Student: The target is the Co2+/Mg2+ efflux protein ApaG from Flammeovirga.

Target sequence: MEIAITDGIKVTVNTFFLPEYSVPAERHYVFSYQIRIENLSAYTVQLLTRNWDIIDITGTNRTVKNGNGVIGKNPVILPGDHFEYTSGCHFVSPIGKMSGSYKMQRVNDKKVFEVEIPEFTLMPSFSKN

Starting minibinder: DYESRVEKLKEKLRAAVKANDEEAMKEVVREHTRLNQKYPDEDGDGFFEILQQALEAAKKRNQ

Backbone model:
Amino acid sequence: MEIAITDGIKVTVNTFFLPEYSVPAERHYVFSYQIRIENLSAYTVQLLTRNWDIIDITGTNRTVKNGNGVIGKNPVILPGDHFEYTSGCHFVSPIGKMSGSYKMQRVNDKKVFEVEIPEFTLMPSFSKN
Amino acid sequence: DYESRVEKLKEKLRAAVKANDEEAMKEVVREHTRLNQKYPDEDGDGFFEILQQALEAAKKRNQ
Repeated sequence: MEIAITDGIKVTVNTFFLPEYSVPAERHYVFSYQIRIENLSAYTVQLLTRNWDIIDITGTNRTVKNGNGVIGKNPVILPGDHFEYTSGCHFVSPIGKMSGSYKMQRVNDKKVFEVEIPEFTLMPSFSKN
Repeated sequence: DYESRVEKLKEKLRAAVKANDEEAMKEVVREHTRLNQKYPDEDGDGFFEILQQALEAAKKRNQ
């Protein structure tokens, strides 16, 4: 579990290895992650875009630059409220990292600001044996 | 286009989940992998939400 707070917006990431959908012999590793975005500020905010840096340790690094919303949505989050979603990623190596940011806007005055997505590592639970 | 291909994959996944067809689910995930390799767009669609909900439902059935 990784946590970051930016301007009163708390981002929590939990990760899961999906062994049923991973095929190590084919260099195919599948992970999901749950992201919880809590608005601890006094402002109503809306998620506009996302940015990701994705590091596949033995594969090709990739980015998402100014992707619109998350999972097809631009959630509006009231003070004291939250938005949760689940997404996932595919790697050719058993270990990867993701980090990024959301661009958000305060609904009342249209001020735009960036919210950190904490860096998190994705690795198989089977590595523990 | 990309958006329509993703929506077709999501429909296939929902159908496989409804049928409790684990092999079909695995095949749809492989198709999503190939699409993502061609068009990286993490968090761009709701594919993994459907998958995760299906996995949670399966855990409940298997107690």

Tutor: All structures and changes in binding here are predicted, not measured.

Student: How is binding expected to change with Phe48Tyr in the binder?

Tutor: It likely improves, so this variant becomes the running best. On helix 3, the ring still rests on target Gly88 and Ser87 but exchanges Val30 and His90 for Cys89. Tyrosine keeps the aromatic face and adds a hydroxyl, which may suit this partly polar strand.

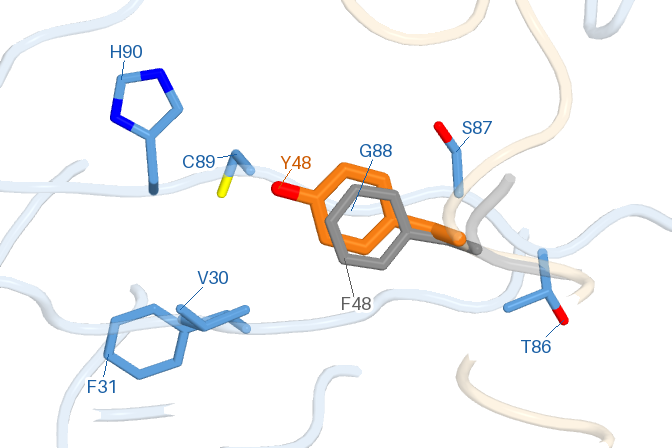
Phe48Tyr near target Ser87, Gly88 and Cys89, with the old side chain gray, the new one orange and target residues blue. These views use one predicted model apiece and draw its polar contacts as dashes; the text follows the consensus of the predictions, so the two can differ.

Student: Does Asp45Glu favour or disfavour complex formation?

Tutor: It is predicted to disfavour it strongly. The binder's loop aspartate only grazes target Ile71, and the glutamate variant cannot be placed reliably, so contacts offer no explanation.

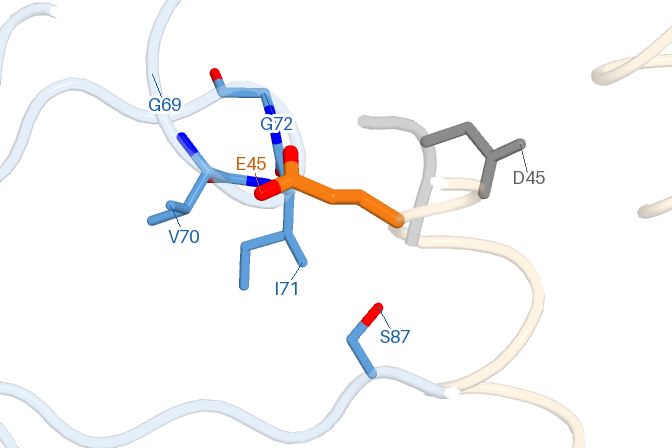
Asp45Glu laid onto the earlier pose, near target Val70, Ile71 and Ser87.

Student: True or false: Ser4Ala + Arg30Leu + Glu49His changes binding very little.

Tutor: False; predicted binding deteriorates sharply. Binder position 4, on helix 1, has no lasting target contact, and His49 on helix 3 stays beside target Thr86. On helix 2, leucine gives up Arg30's salt bridge to target Glu26, a plausible cost, though the three mutations are not separated here.

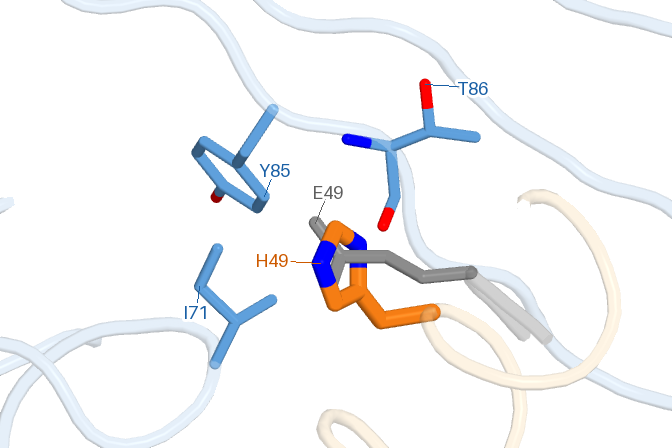
Glu49His beside target Ile71, Tyr85 and Thr86.

Student: Does Glu22Gln + Gln52Met + Leu55Ile damage binding?

Tutor: It doesn't; modelled binding improves, and all three join Tyr48 in the running best. On helix 3, Met52 trades glutamine's hydrogen bond to target Ser32 for packing against Leu18 and Ser32, while keeping Thr86. Binder Ile55 stays on target Tyr21 but leaves Glu20, and binder Gln22 on helix 2 brushes both. Methionine's flexible, nonpolar chain may fit this patch better, but the credit belongs to the set.

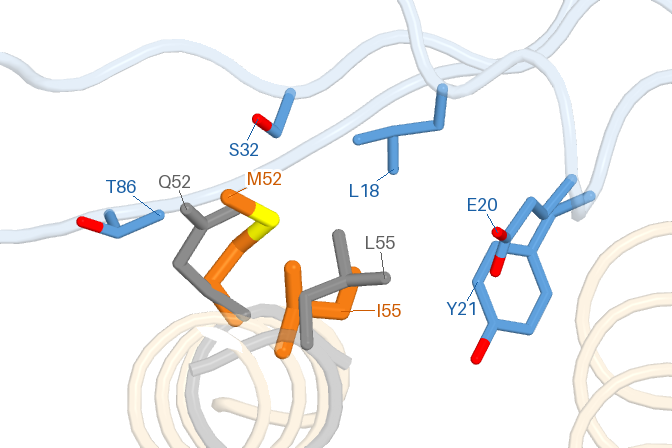
Gln52Met and Leu55Ile with target Leu18, Glu20, Tyr21, Ser32 and Thr86.

Student: Is Thr33Gly + Asp41Glu + Glu49His beneficial, detrimental or neutral?

Tutor: Neutral in the prediction, so the running best stands. Gly33 on helix 2 loses the hydrogen bond to target His28, loop Glu41 loses the bonds to target Arg50, and His49 lets go of target Thr86. A new salt bridge from binder Asp43 to that arginine may compensate.

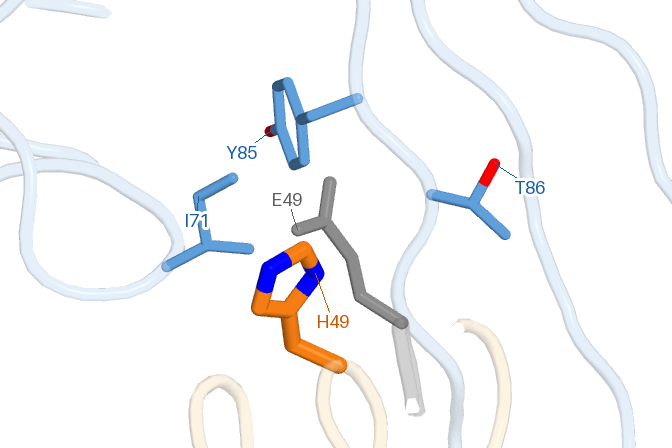
Glu49His near target Ile71, Tyr85 and Thr86.

Student: What is the expected outcome of Gln37Asp + Asp45Glu + Glu49His?

Tutor: Binding is likely comparable to the running best, which stays. In a shifted pose, Asp37 on helix 2 hydrogen-bonds to target His28 and His90, where glutamine simply lay against His90. Binder Glu45 forms a salt bridge with target Arg50, and His49 keeps the bond to target Thr86's backbone. Binder Thr33 and Asn36 lose their bonds to the two histidines, perhaps cancelling the gains.

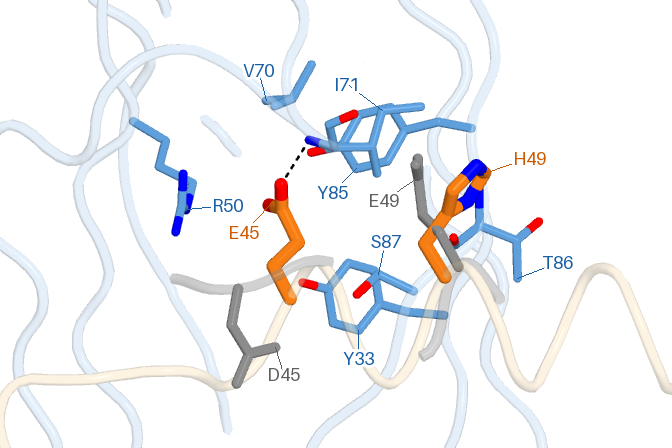
Asp45Glu and Glu49His near target Arg50, Ile71 and Thr86, with the old binder laid onto the new pose.

Student: Is the complex favoured or disfavoured by Asp45Glu alone, on the present running best?

Tutor: Disfavoured, according to the prediction. The longer side chain reaches target Arg50, Val70 and Ile71, but binder Asp41 loses its bonds to Arg50. The acids may compete for one arginine, so added contacts need not bring a net gain.

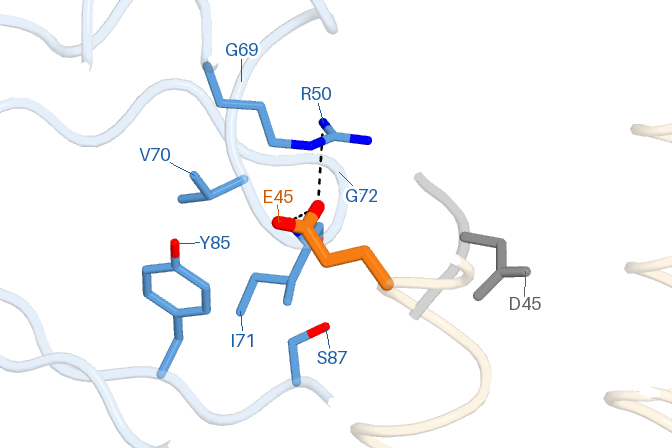
Asp45Glu near target Arg50, Val70 and Ile71, with the old binder laid onto the new pose.

Student: True or false: Arg30Leu by itself makes little difference.

Tutor: False; computed binding is far worse. Leucine leans on target His28 but cannot replace arginine's salt bridge with target Glu26. This suggests the charge pair matters, and could account for the earlier loss with Ser4Ala + Arg30Leu + Glu49His.

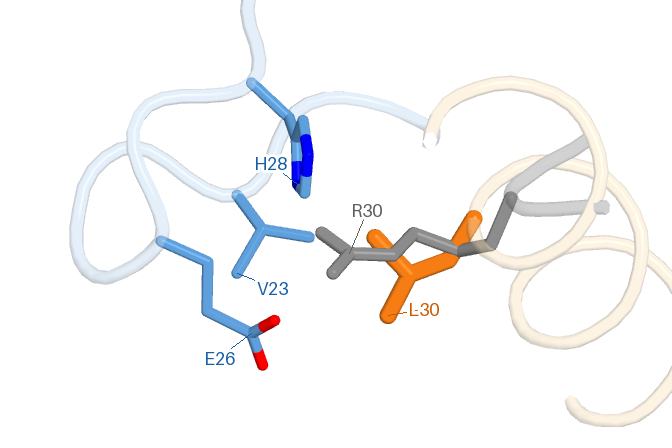
Arg30Leu with target Val23, Glu26 and His28.

Student: Does Glu49His alone harm binding?

Tutor: It doesn't; predicted binding is about the same, and the running best keeps Glu49. Histidine loses the packing on target Thr86 but still bonds to its backbone and touches target Ile71. A negative charge appears unnecessary here.

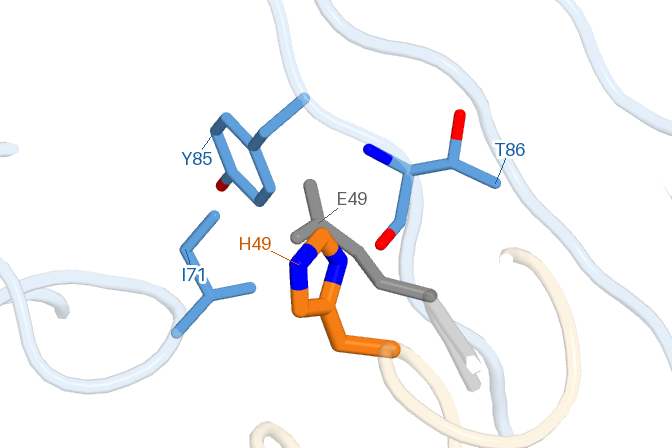
Glu49His alongside target Ile71, Tyr85 and Thr86.

Student: Which label fits Gly44Ser: beneficial, detrimental or neutral?

Tutor: Detrimental, with a large predicted loss. The loop glycine skims target Arg50, Ile71 and Gly72, whereas serine only brushes target Ser87. The pose shifts and binder Asp41 parts from target Arg50. Glycine may permit a backbone turn that a side chain disturbs.

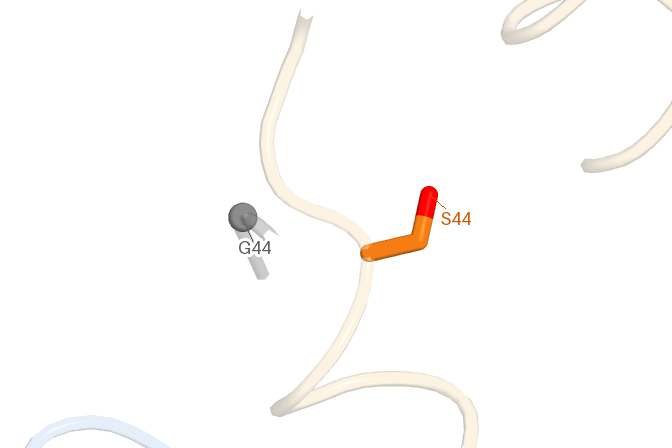
Gly44Ser, with the old binder laid onto the new pose.

Student: How should Met25Glu + Arg30Gln + Tyr48Arg compare with the running best?

Tutor: Binding is likely much impaired. The pose moves, Glu25 on helix 2 abandons methionine's contact with target Tyr21, and Gln30 touches target Val23 instead of pairing with Glu26. Binder Arg48 replaces aromatic packing with a positive charge near target Arg50, which probably repels it. Any of these could contribute.

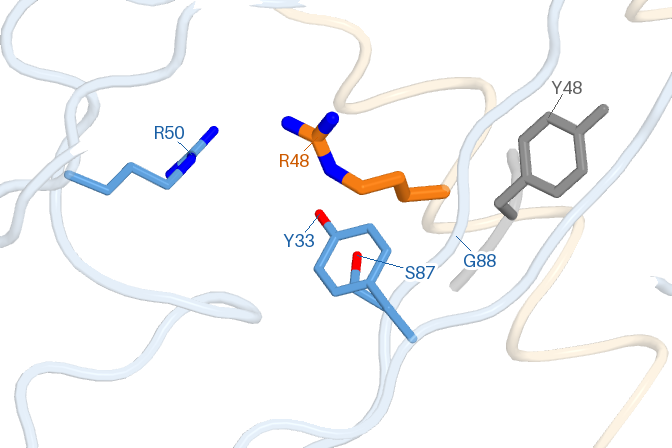
Tyr48Arg near target Arg50, Ser87 and Gly88, with the old binder laid onto the new pose.

Student: Does Ser4Ala + Arg30Lys + Asp41Asn favour or disfavour the complex?

Tutor: It heavily disfavours it in the model. Binder Ala4 again makes no stable contact. Lys30 keeps the positive charge yet scarcely reaches target Glu26, and uncharged Asn41 loses the bonds to target Arg50. Even conservative mutations can break salt bridges, though their separate costs are unknown.

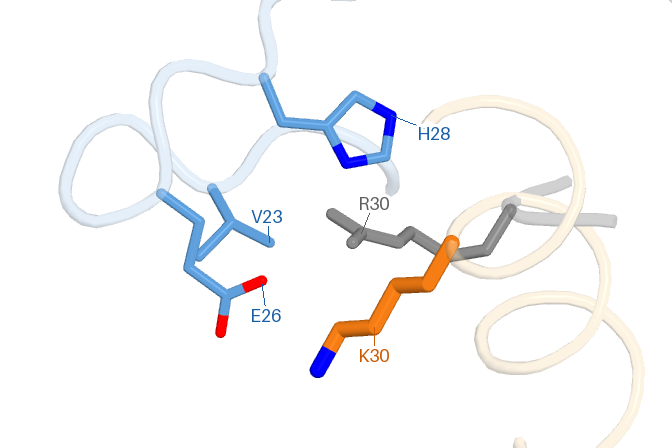
Arg30Lys with target Val23, Glu26 and His28.

Student: True or false: binding hardly changes with Asn36Thr + Asp43Tyr + Ile55Met.

Tutor: False; it is expected to deteriorate greatly. Thr36 on helix 2 preserves the bond to target His90, while Met55 only grazes target Tyr21. In the loop, Asp43 hydrogen-bonds to target Tyr33, Trp52, Tyr85 and Ser87; tyrosine loses that network and lies against target Ile54, Arg62, Val64 and Cys89 in a shifted pose. A ring too bulky for the polar pocket is the likeliest cause, though it is not tested alone.

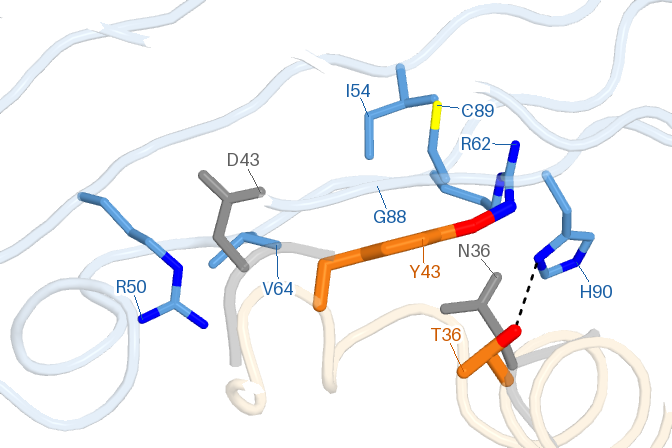
Asp43Tyr and Asn36Thr near target Ile54, Arg62, Val64 and His90, with the old binder laid onto the new pose.

Student: Does Gly46Met damage binding?

Tutor: It does; modelled binding suffers badly. Methionine packs against target Ile71, which the loop glycine hardly touches, but binder Asn36 and Gln37 lose contacts with target His90, and Asp41 loses its backbone bond to target Arg50. The added bulk may distort the loop.

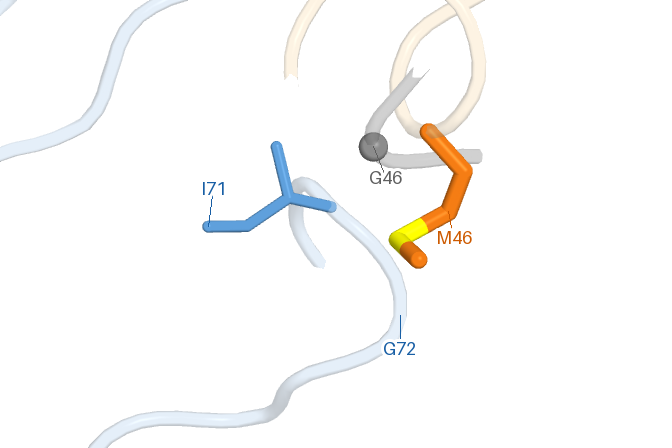
Gly46Met beside target Ile71 and Gly72.

Student: Would you call Val29Ile + Arg30Phe + Asp45Gln beneficial, detrimental or neutral?

Tutor: Detrimental, by a wide predicted margin. No dependable pose emerges, so the new contacts are unknown. In the running best, Val29 on helix 2 sits against target Tyr21 and Val30, and Asp45 skims target Ile71. Phenylalanine cannot supply Arg30's salt bridge, which may be part of the cost.

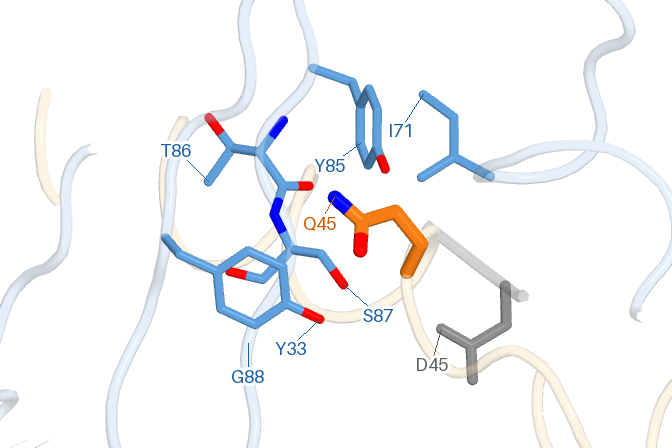
Asp45Gln laid onto the earlier pose, near target Ile71, Tyr85 and Ser87.

Student: What is expected of Asp41Val + Gly46Val + Tyr48Gln?

Tutor: Binding is likely far weaker. The variant has no trustworthy placement, so any reason is inferred. It removes an acidic partner of target Arg50, a flexible loop glycine and the ring covering target Val30, Ser87 and Gly88.

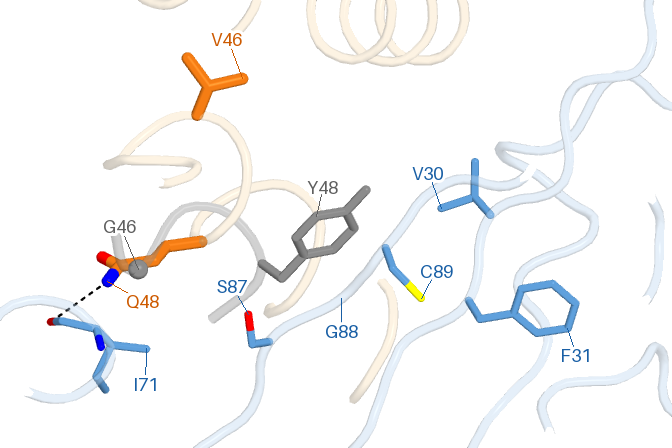
Tyr48Gln and Gly46Val with target Val30, Ile71, Ser87 and Gly88.

Student: Is complex formation favoured or disfavoured by Val29Tyr + Thr33Asn + Glu42Val?

Tutor: Strongly disfavoured, as computed. Binder Tyr29 keeps valine's partners, and Asn33 hydrogen-bonds to target His90 instead of His28. In the loop, Val42 packs against target Trp52 and Ile54 but loses target Met98 and the salt bridge to Arg62. That loss may matter, as may crowding by the tyrosine, since binder Met25 leaves target Tyr21.

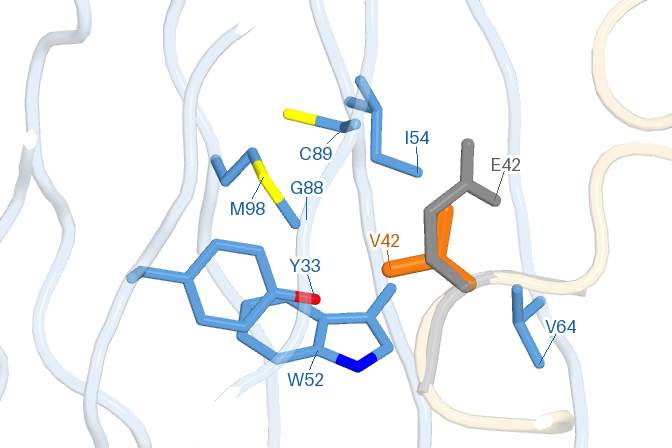
Glu42Val with target Trp52, Ile54 and Met98.

Student: Which design is best overall?

Tutor: The one carrying Glu22Gln + Phe48Tyr + Gln52Met + Leu55Ile. It is predicted to bind far better than the start, with a confidently modelled interface.

Final sequence: DYESRVEKLKEKLRAAVKANDQEAMKEVVREHTRLNQKYPDEDGDGFYEILMQAIEAAKKRNQ

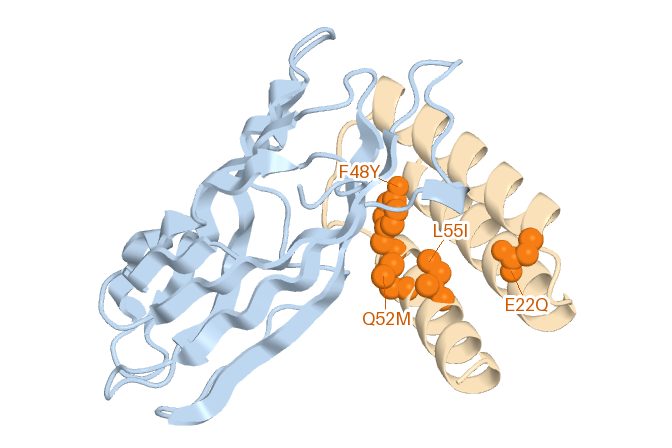
The final complex, with the target pale blue, the binder pale orange and the side chains that differ from the start as orange spheres.

Student: What does this target want from a binder?

Tutor: The predictions favour an acidic binder loop, with Asp43 in the polar pocket of target Tyr33, Trp52, Tyr85 and Ser87, Asp41 and Glu42 paired with target Arg50 and Arg62, and glycines at 44 and 46. On helix 2 they favour Arg30 facing target Glu26 and polar side chains beside target His28 and His90.

They also favour Tyr48 over target Ser87 and Gly88, and nonpolar packing from binder Met25, Val29, Leu51, Met52 and Ile55 around target Tyr21 and Leu18. The preferences at binder positions 30, 44, 46 and 48 rest on single mutations, the others on contacts and combined changes. Position 49 tolerates histidine.

The predictions argue against replacing Arg30, adding side chains to the loop glycines or lengthening Asp45 alone, and, less directly, against bulk at binder position 43 or positive charge at 48.